# Fitting a helical minibinder to an ArsR/SmtB family transcription factor

The surface covered by this binder was mostly helical: the target's N-terminal helices, flanked by a lysine-bearing stretch on one side and a hydrophobic segment from later in the chain on the other. The target was an ArsR/SmtB family transcription factor from Bacillales, and the binder was a 73-residue miniprotein that met it with two helices.

Target sequence: MNENIAKIASLISDTSRATILVHLMDGRAHPATKLAHVAKIKPQTASFHLNKLYEAQIVEVEKHGRHRYYKLTNHELAESLEKLLYIAPCEPIRSFKQAKANKKIQY

Starting binder: SELDELERKIENALSSLYAVGRELFREEREYRKMGEAGKEELERVQRKIRAANRIIDALEEYLEETRAMKAAQ

Predicted structure:
């Protein structure tokens, strides 16, 4: 549970990787060279970040001719990534804190 | 503790996204100055800003909850 949030946060902690991720949220497939340009990094560095995202199953690879293109894993992934960030246990913390406060005040 | 490490990772991710956002805002200002000539680039940057803000909003909520969990220990 906390491990999923930590994995996602770690993937976003690198500014270049975060830039690549934000660009991919347009839902289109992009070549690694374009993503490197957007993030202002060398193509080899972009490939390293894209591989980390691929191993985490955040992106997938499509072949268009001889070139490899990267996109978020499915057409709903922008929403899915938002849901993965949301799925952490918000409710237990809120319910616990709210219940304690109410009992202290009312009882 | 595990909650301390989680808090740090979320803070680092937010710091990274804030840096991305500052650069996007700088680009937005430049394209806005171009008026009609920069309109397509302006719209593209604005979409990126909205995407970054969605991720930021989620992470800020997780950070608040993580801090609440720490306070409850």
């Amino acid at each position: 549970m906390n491990e999923n949030i930590a994995k996602i946060a770690s993937l976003i902690s690198d500014t270049s990787r975060a830039t690549i991720l934000v660009h991919l949220m347009d839902g289109r497939a992009h070549p690694a060279t374009k993503l490197a340009h957007v993030a202002k990094i060398k193509p080899q560095t972009a490939s390293f970040h894209l591989n980390k995202l691929y191993e985490a199953q955040i992106v997938e690879v499509e072949k268009h001719g001889r070139h490899r293109y990267y996109k978020l894993t499915n057409h709903e992934l922008a929403e899915s990534l938002e849901k993965l960030l949301y799925i952490a246990p918000c409710e237990p913390i809120r319910s616990f804190k709210q219940a304690k406060a109410n009992k202290k005040i009312q009882y | 503790s595990e909650l301390d490490e989680l808090e740090r990772k979320i803070e680092n991710a937010l710091s990274s996204l804030y840096a991305v956002g500052r650069e996007l805002f700088r680009e937005e200002r430049e394209y806005r100055k171009m008026g009609e000539a920069g309109k397509e680039e302006l719209e593209r940057v604005q979409r990126k800003i909205r995407a970054a803000n969605r991720i930021i909003d989620a992470l800020e909520e997780y950070l608040e909850e993580t801090r609440a969990m720490k306070a409850a220990q």

All structures and outcomes here came from a prediction model, so real binding may differ. Each candidate carried one or more swaps in the binder and was compared with the parent, the best design up to that point.

## Lysine 48 to methionine, leucine 59 to phenylalanine, alanine 68 to serine

These swaps in helix 2 were predicted to improve binding. Leu59 had only grazed the target's Ile12 and Leu85, whereas Phe59 packed against its Ile8, Ala9 and Ile12. Met48 kept the lysine's contact with target His23, and position 68 had no lasting contact either way. The binder shifted, losing Ser16's hydrogen bond to the target's Thr15 backbone and Tyr62's packing on target Leu85.

A larger ring filling a hydrophobic patch was a plausible explanation, though no swap was tested alone. This candidate became the parent.

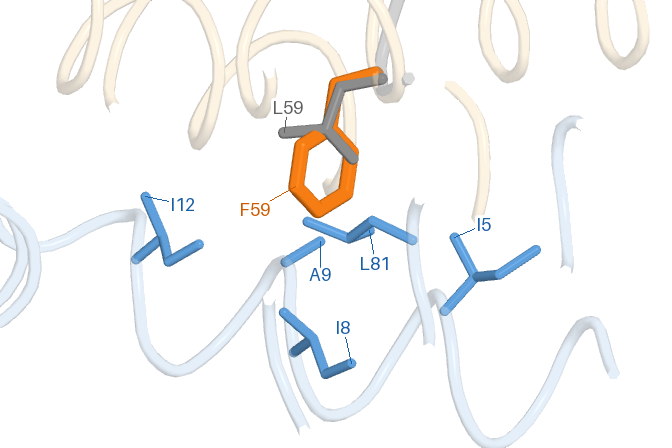
Leucine 59 to phenylalanine near target Ile8, Ala9 and Ile12, with the old binder laid onto the new pose (old side chain gray, new orange, target residues blue). Throughout, dashed lines are the polar contacts of just the one model drawn; some don't hold up in repeat predictions, and the text doesn't count them.

## Serine 16 to tyrosine, isoleucine 56 to leucine, tyrosine 62 to valine

Predicted binding was much weaker, and the model could not place the binder reliably. Ser16, in helix 1, had hydrogen-bonded to the target's Thr15 and the backbone of its Ile12 and Ser13. In helix 2, Tyr62 had rested on target Ile5 and Leu84, while Ile56 had no stable partner. Crowding at 16 or lost packing at 62 could each have contributed.

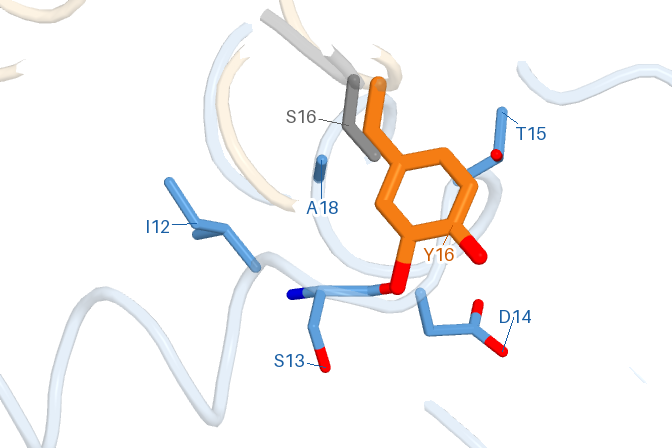
Serine 16 to tyrosine, with target Ile12, Ser13 and Thr15.

## Arginine 22 to leucine

This candidate came out behind in the prediction. Arg22, in helix 1, had made no consistent target contact, and leucine only brushed target Asn102. The binder moved, adding contacts from helix 2 to the target's Leu85 and Ile87, so the contacts did not explain the loss.

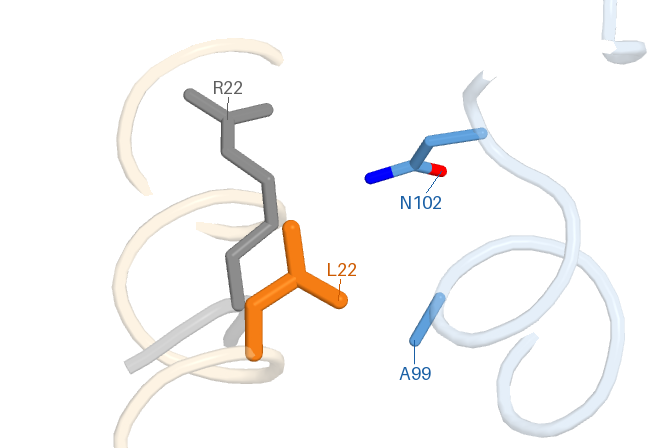
Arginine 22 to leucine, with target Ala99 and Asn102.

## Lysine 9 to isoleucine, leucine 17 to alanine, isoleucine 56 to methionine

The predicted effect was strongly negative, with no dependable binding geometry. In helix 1, Lys9 had lightly touched the target between Ala6 and Ser13, and Leu17 had packed on its Ile12. Position 56 had lain outside the interface. Alanine may have left Ile12 less covered, but the swaps could not be separated.

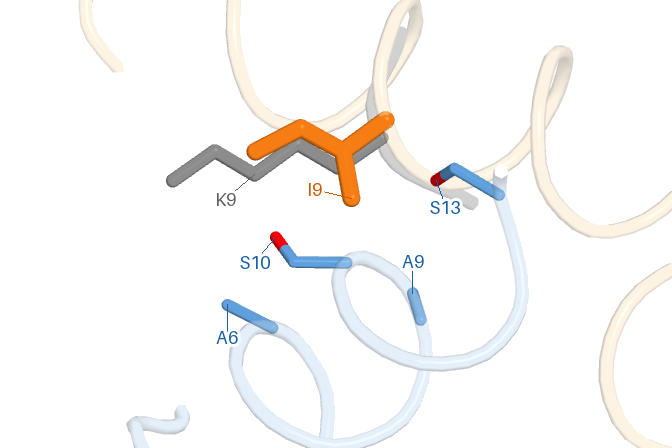
Lysine 9 to isoleucine, with target Ala6, Ala9, Ser10 and Ser13.

## Serine 16 to alanine

Alanine here was predicted to impair binding. It still packed on target Ser13, but the serine's hydrogen bonds to the target's Ile12, Ser13 and Thr15 disappeared and the binder shifted. Since the swap removed only a hydroxyl, that group probably helped seat helix 1.

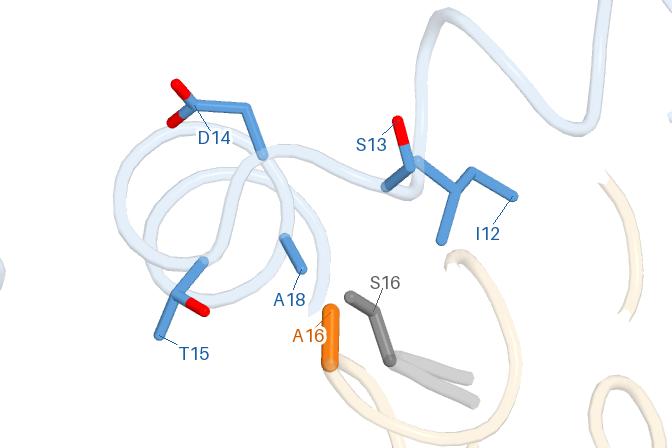
Serine 16 to alanine, with target Ile12, Ser13 and Thr15.

## Lysine 9 to proline, serine 16 to arginine, phenylalanine 25 to leucine

This helix 1 combination was expected to be a far weaker binder, and its placement was uncertain. Proline tends to break helices, and arginine put a long, charged chain where Ser16 had bonded closely to the target. Either could have been disruptive. Phe25 had only skimmed target Asn102.

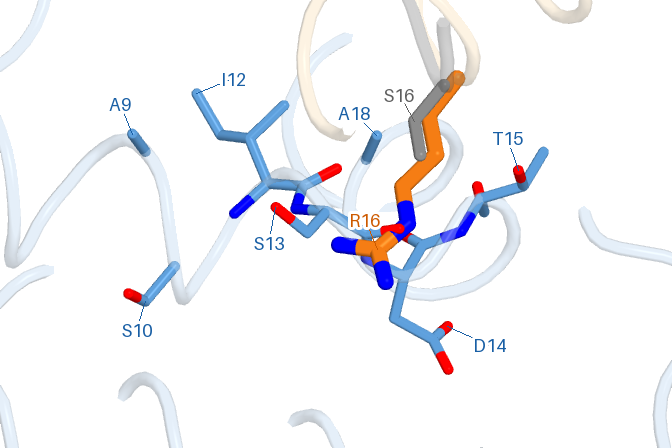
Serine 16 to arginine near target Ile12, Ser13 and Thr15, with the candidate laid onto the parent's pose.

## Valine 20 to leucine

Predicted binding was stronger. Val20, in helix 1, had packed on the target's Ala18, Thr19 and Val22, and leucine kept the last two. As the binder resettled, Ser16 regained its bond to the target's Thr15 backbone, and Arg44 came to rest on target His23 and Val38.

The gain may have come from this reseating, or from leucine's greater preference for helices. This candidate became the parent.

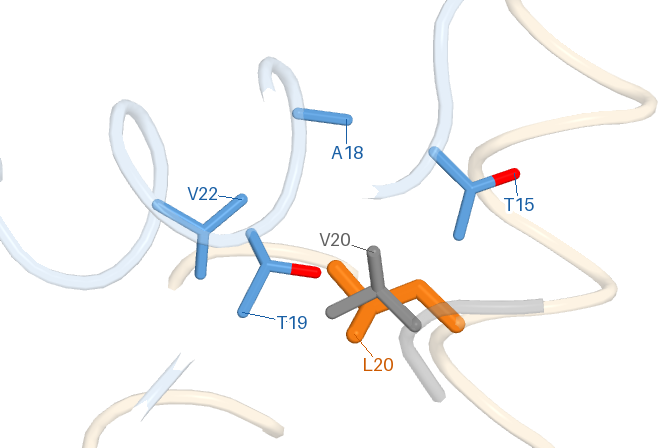
Valine 20 to leucine, with target Ala18, Thr19 and Val22.

## Leucine 6 to methionine, asparagine 53 to glutamine, phenylalanine 59 to tyrosine

The candidate fell far behind in the prediction and had no well-defined pose. Leu6, early in helix 1, had packed on target Asn2 and Ala6, while Asn53, in helix 2, had grazed Cys90 and Ile93. Phe59 now lay against the target's Ile5, Ile8, Ala9 and Ile12. Burying a hydroxyl there could have been costly, although that swap was not isolated.

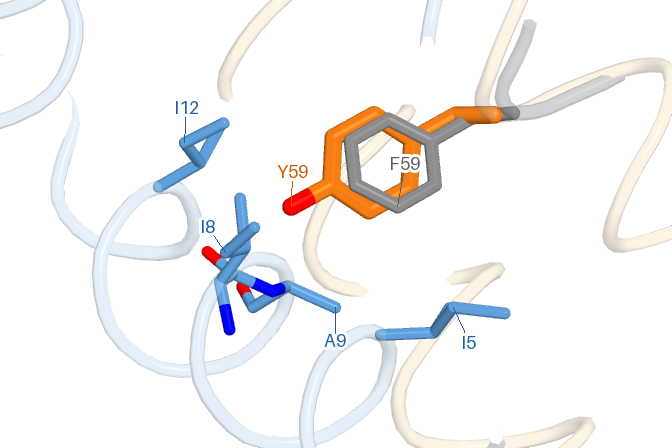
Phenylalanine 59 to tyrosine near target Ile5, Ile8, Ala9 and Ile12, with the candidate laid onto the parent's pose.

## Arginine 44 to glutamine

The predicted effect was negative. Arg44, in helix 2, had packed on target His23 and Val38, despite lying near the like charge of target Lys34. Glutamine removed that repulsion and hydrogen-bonded to His23, but lost Val38 as the binder shifted. Arginine's reach apparently outweighed its awkward charge.

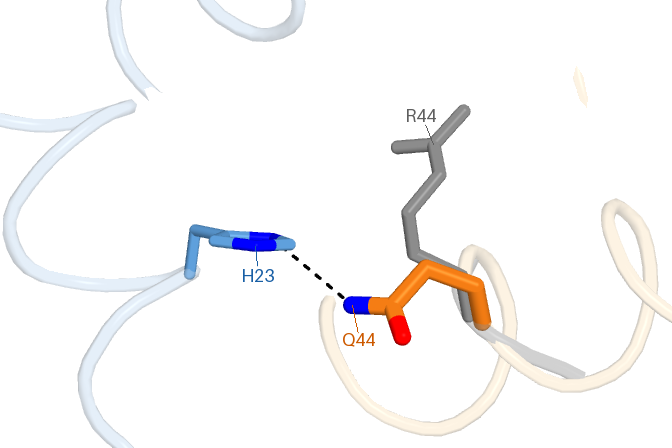
Arginine 44 to glutamine, with target His23.

## Alanine 51 to valine, asparagine 53 to phenylalanine, glutamate 60 to alanine

Together, these helix 2 swaps were predicted to impair binding severely. Val51 touched target Met25 as alanine had, but the binder's Ile55 lost its own contact with that methionine. Phe53 gave up the asparagine's faint contacts, and position 60 stayed off the target. The branched valine may have held Met25 away from Ile55, though the other swaps could have contributed.

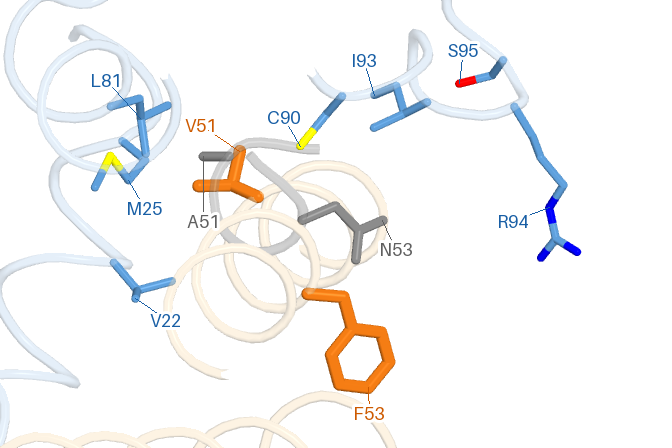
Alanine 51 to valine and asparagine 53 to phenylalanine, with target Met25, Cys90 and Ile93.

## Methionine 48 to aspartate

Predicted binding was essentially unchanged, so the parent stayed. Met48 had packed on the target's Val22, His23 and Val38. Aspartate lost Val38 but kept the others and hydrogen-bonded to His23, while the binder shifted and Ser16 lost its bond to the target's Thr15 backbone. The new polar contact may have offset those losses.

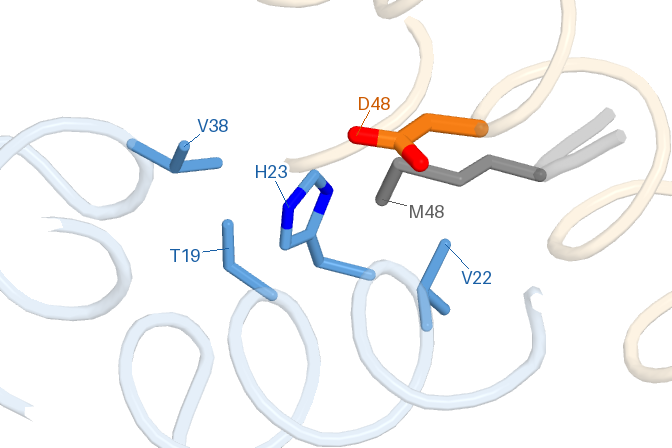
Methionine 48 to aspartate, with target Val22, His23 and Val38.

## Alanine 51 to methionine

This candidate was expected to be a weaker binder. Both side chains packed on target Met25, and the longer one found no new partner. The contacts gave no clear cause, but this and the valine candidate were both consistent with limited room here.

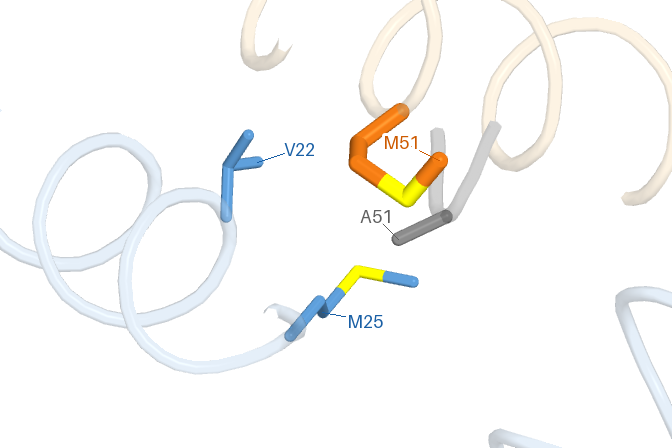
Alanine 51 to methionine, with target Val22 and Met25.

## Glutamate 61 to phenylalanine

The predicted effect was neutral, and the swap was not kept. Glu61, in helix 2, had packed on target Ile87, whereas the ring lay on Ala88. Ser16 also lost its hydrogen bonds to target Thr15, suggesting that those particular bonds were dispensable or were compensated.

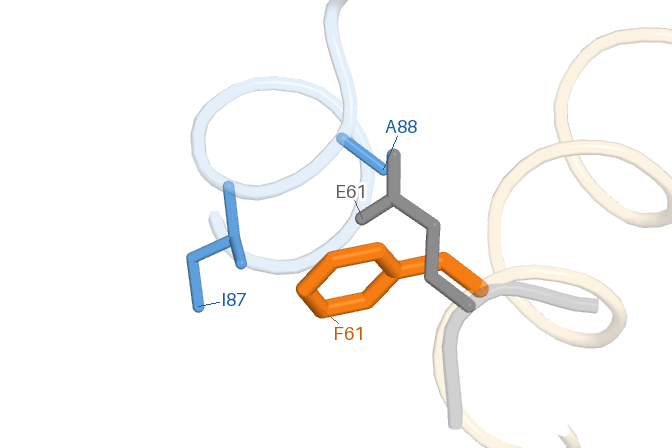
Glutamate 61 to phenylalanine, with target Ile87 and Ala88.

## Lysine 9 to aspartate

Predicted binding was far weaker. Lys9 had packed on target Ala6 in this parent, while aspartate only grazed the target's Ala9 and Ser13. So small a contact change hardly explained the size of the drop. The shorter chain, reversed charge and aspartate's poor fit in helices were all possible causes.

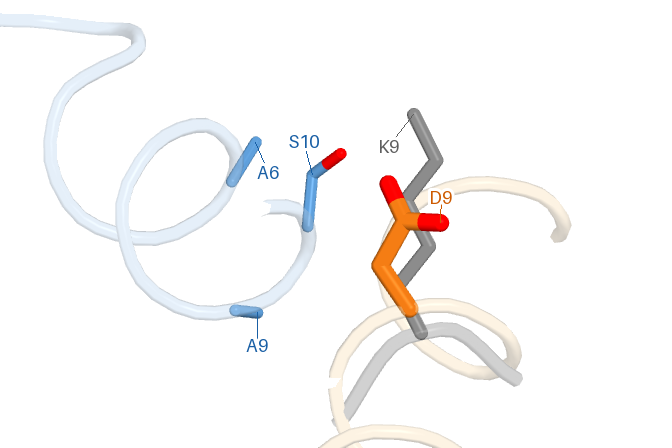
Lysine 9 to aspartate, with target Ala6, Ala9 and Ser10.

## Arginine 22 to phenylalanine, asparagine 53 to isoleucine, aspartate 57 to glutamate

These swaps came out far behind in the prediction, without a credible docked arrangement. Arg22 had lacked a regular partner, and Asn53 and Asp57, in helix 2, had made only glancing contacts around target Cys90. The contacts offered little explanation, although a hydrophobic residue at 22 had already fared poorly alone.

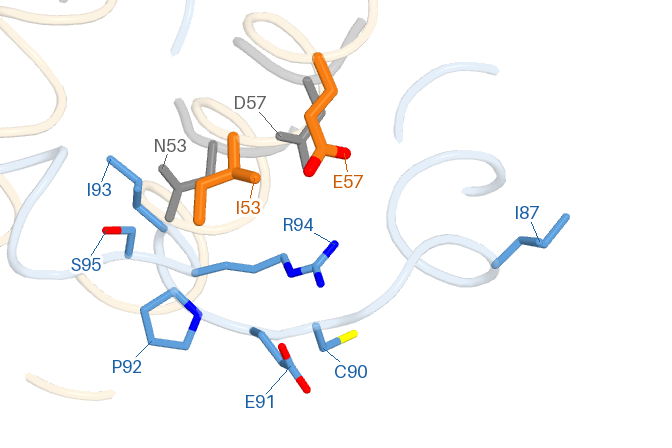
Asparagine 53 to isoleucine and aspartate 57 to glutamate, with target Cys90 and Ile93.

## Leucine 6 to asparagine, aspartate 57 to methionine, phenylalanine 59 to isoleucine

A large negative effect was predicted, and the binder's position became uncertain. Asparagine made Leu6's packing site on target Asn2 and Ala6 polar, and isoleucine removed the ring from the target's Ile5 to Ile12 patch. Either seemed a likelier cause than replacing the peripheral Asp57.

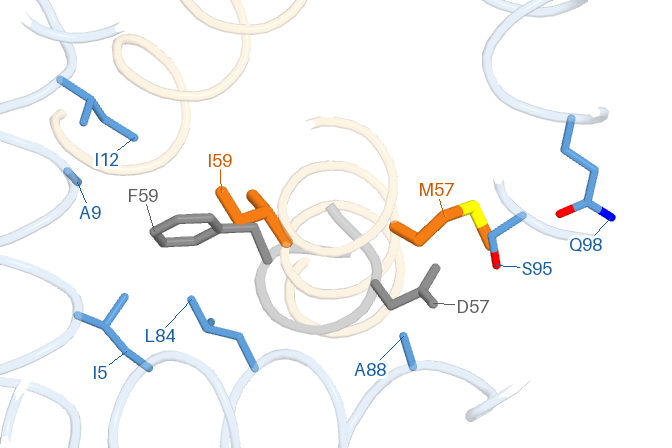
Aspartate 57 to methionine and phenylalanine 59 to isoleucine, with target Ile5, Ala9, Ile12 and Ala88.

## Tyrosine 18 to threonine, arginine 54 to valine, glutamate 61 to phenylalanine

This trio was predicted to impair binding greatly, leaving no trustworthy pose. Tyr18, in helix 1, had made no lasting target contact, and Arg54, in helix 2, had just reached target Leu85. Phe61 had been neutral alone, which pointed toward the other swaps. Their beta-branched side chains may have destabilized the helices.

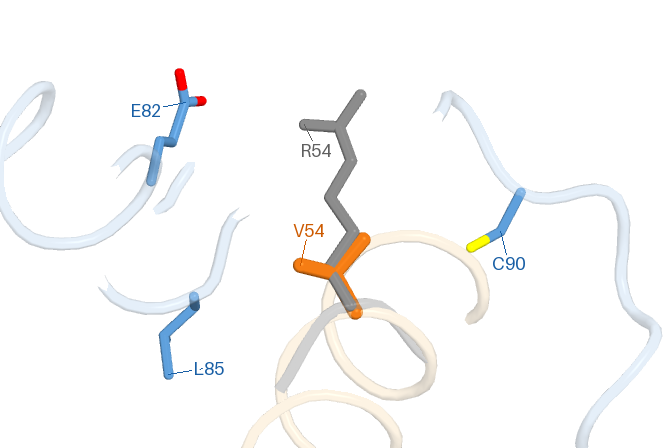
Arginine 54 to valine near target Glu82, Leu85 and Cys90, with the candidate laid onto the parent's pose.

## Lysine 9 to threonine, alanine 13 to arginine, leucine 20 to methionine

The model expected a much weaker binder and could not dock it with confidence. All these helix 1 positions had packed on the target: Lys9 on Ala6, Ala13 on Ala9 and Ile12, and Leu20 on Thr19 and Val22. Arginine may not have fitted alanine's space, but the other swaps could also have been responsible.

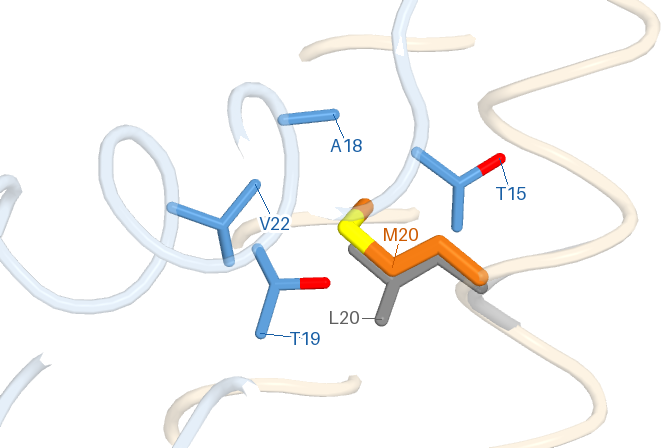
Leucine 20 to methionine near target Thr19 and Val22, with the candidate laid onto the parent's pose.

## The resulting design and what the target favored

The best design carried Leu20, Met48, Phe59 and Ser68. It came out far ahead of the start in the prediction, with a confidently modelled interface.

Final binder: SELDELERKIENALSSLYALGRELFREEREYRKMGEAGKEELERVQRMIRAANRIIDAFEEYLEETRSMKAAQ

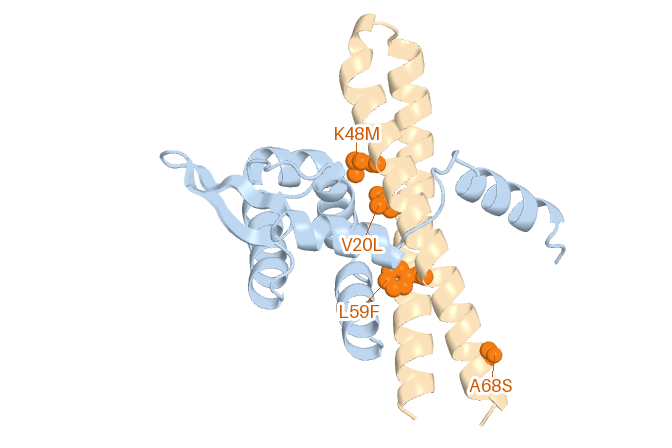
The final complex, with the target pale blue, the binder pale orange and the side chains that differ from the start as orange spheres.

The predictions favored hydrophobic cover for the target's Ile5, Ile8, Ala9 and Ile12, supplied by the binder's Ile10, Ala13, Leu17, Phe59 and Tyr62, though none was tested alone. Farther along, they favored leucine at 20 against target Thr19 and Val22, and a small alanine at 51 sharing target Met25 with Ile55.

Single swaps supported a small hydroxyl side chain at 16, lysine over aspartate at 9, and a long arginine at 44. Position 48 accepted either methionine or aspartate beside target His23. The binder's Glu23 and Glu27 formed salt bridges with target Lys40, and Glu41 with Lys34, but these went untested.

The changes the predictions disfavored were added bulk at 51, loss of the hydroxyl at 16, an acid at 9 and a hydrophobic residue at 22. More tentatively, they argued against large residues at 13 or 16 and against replacing Phe59.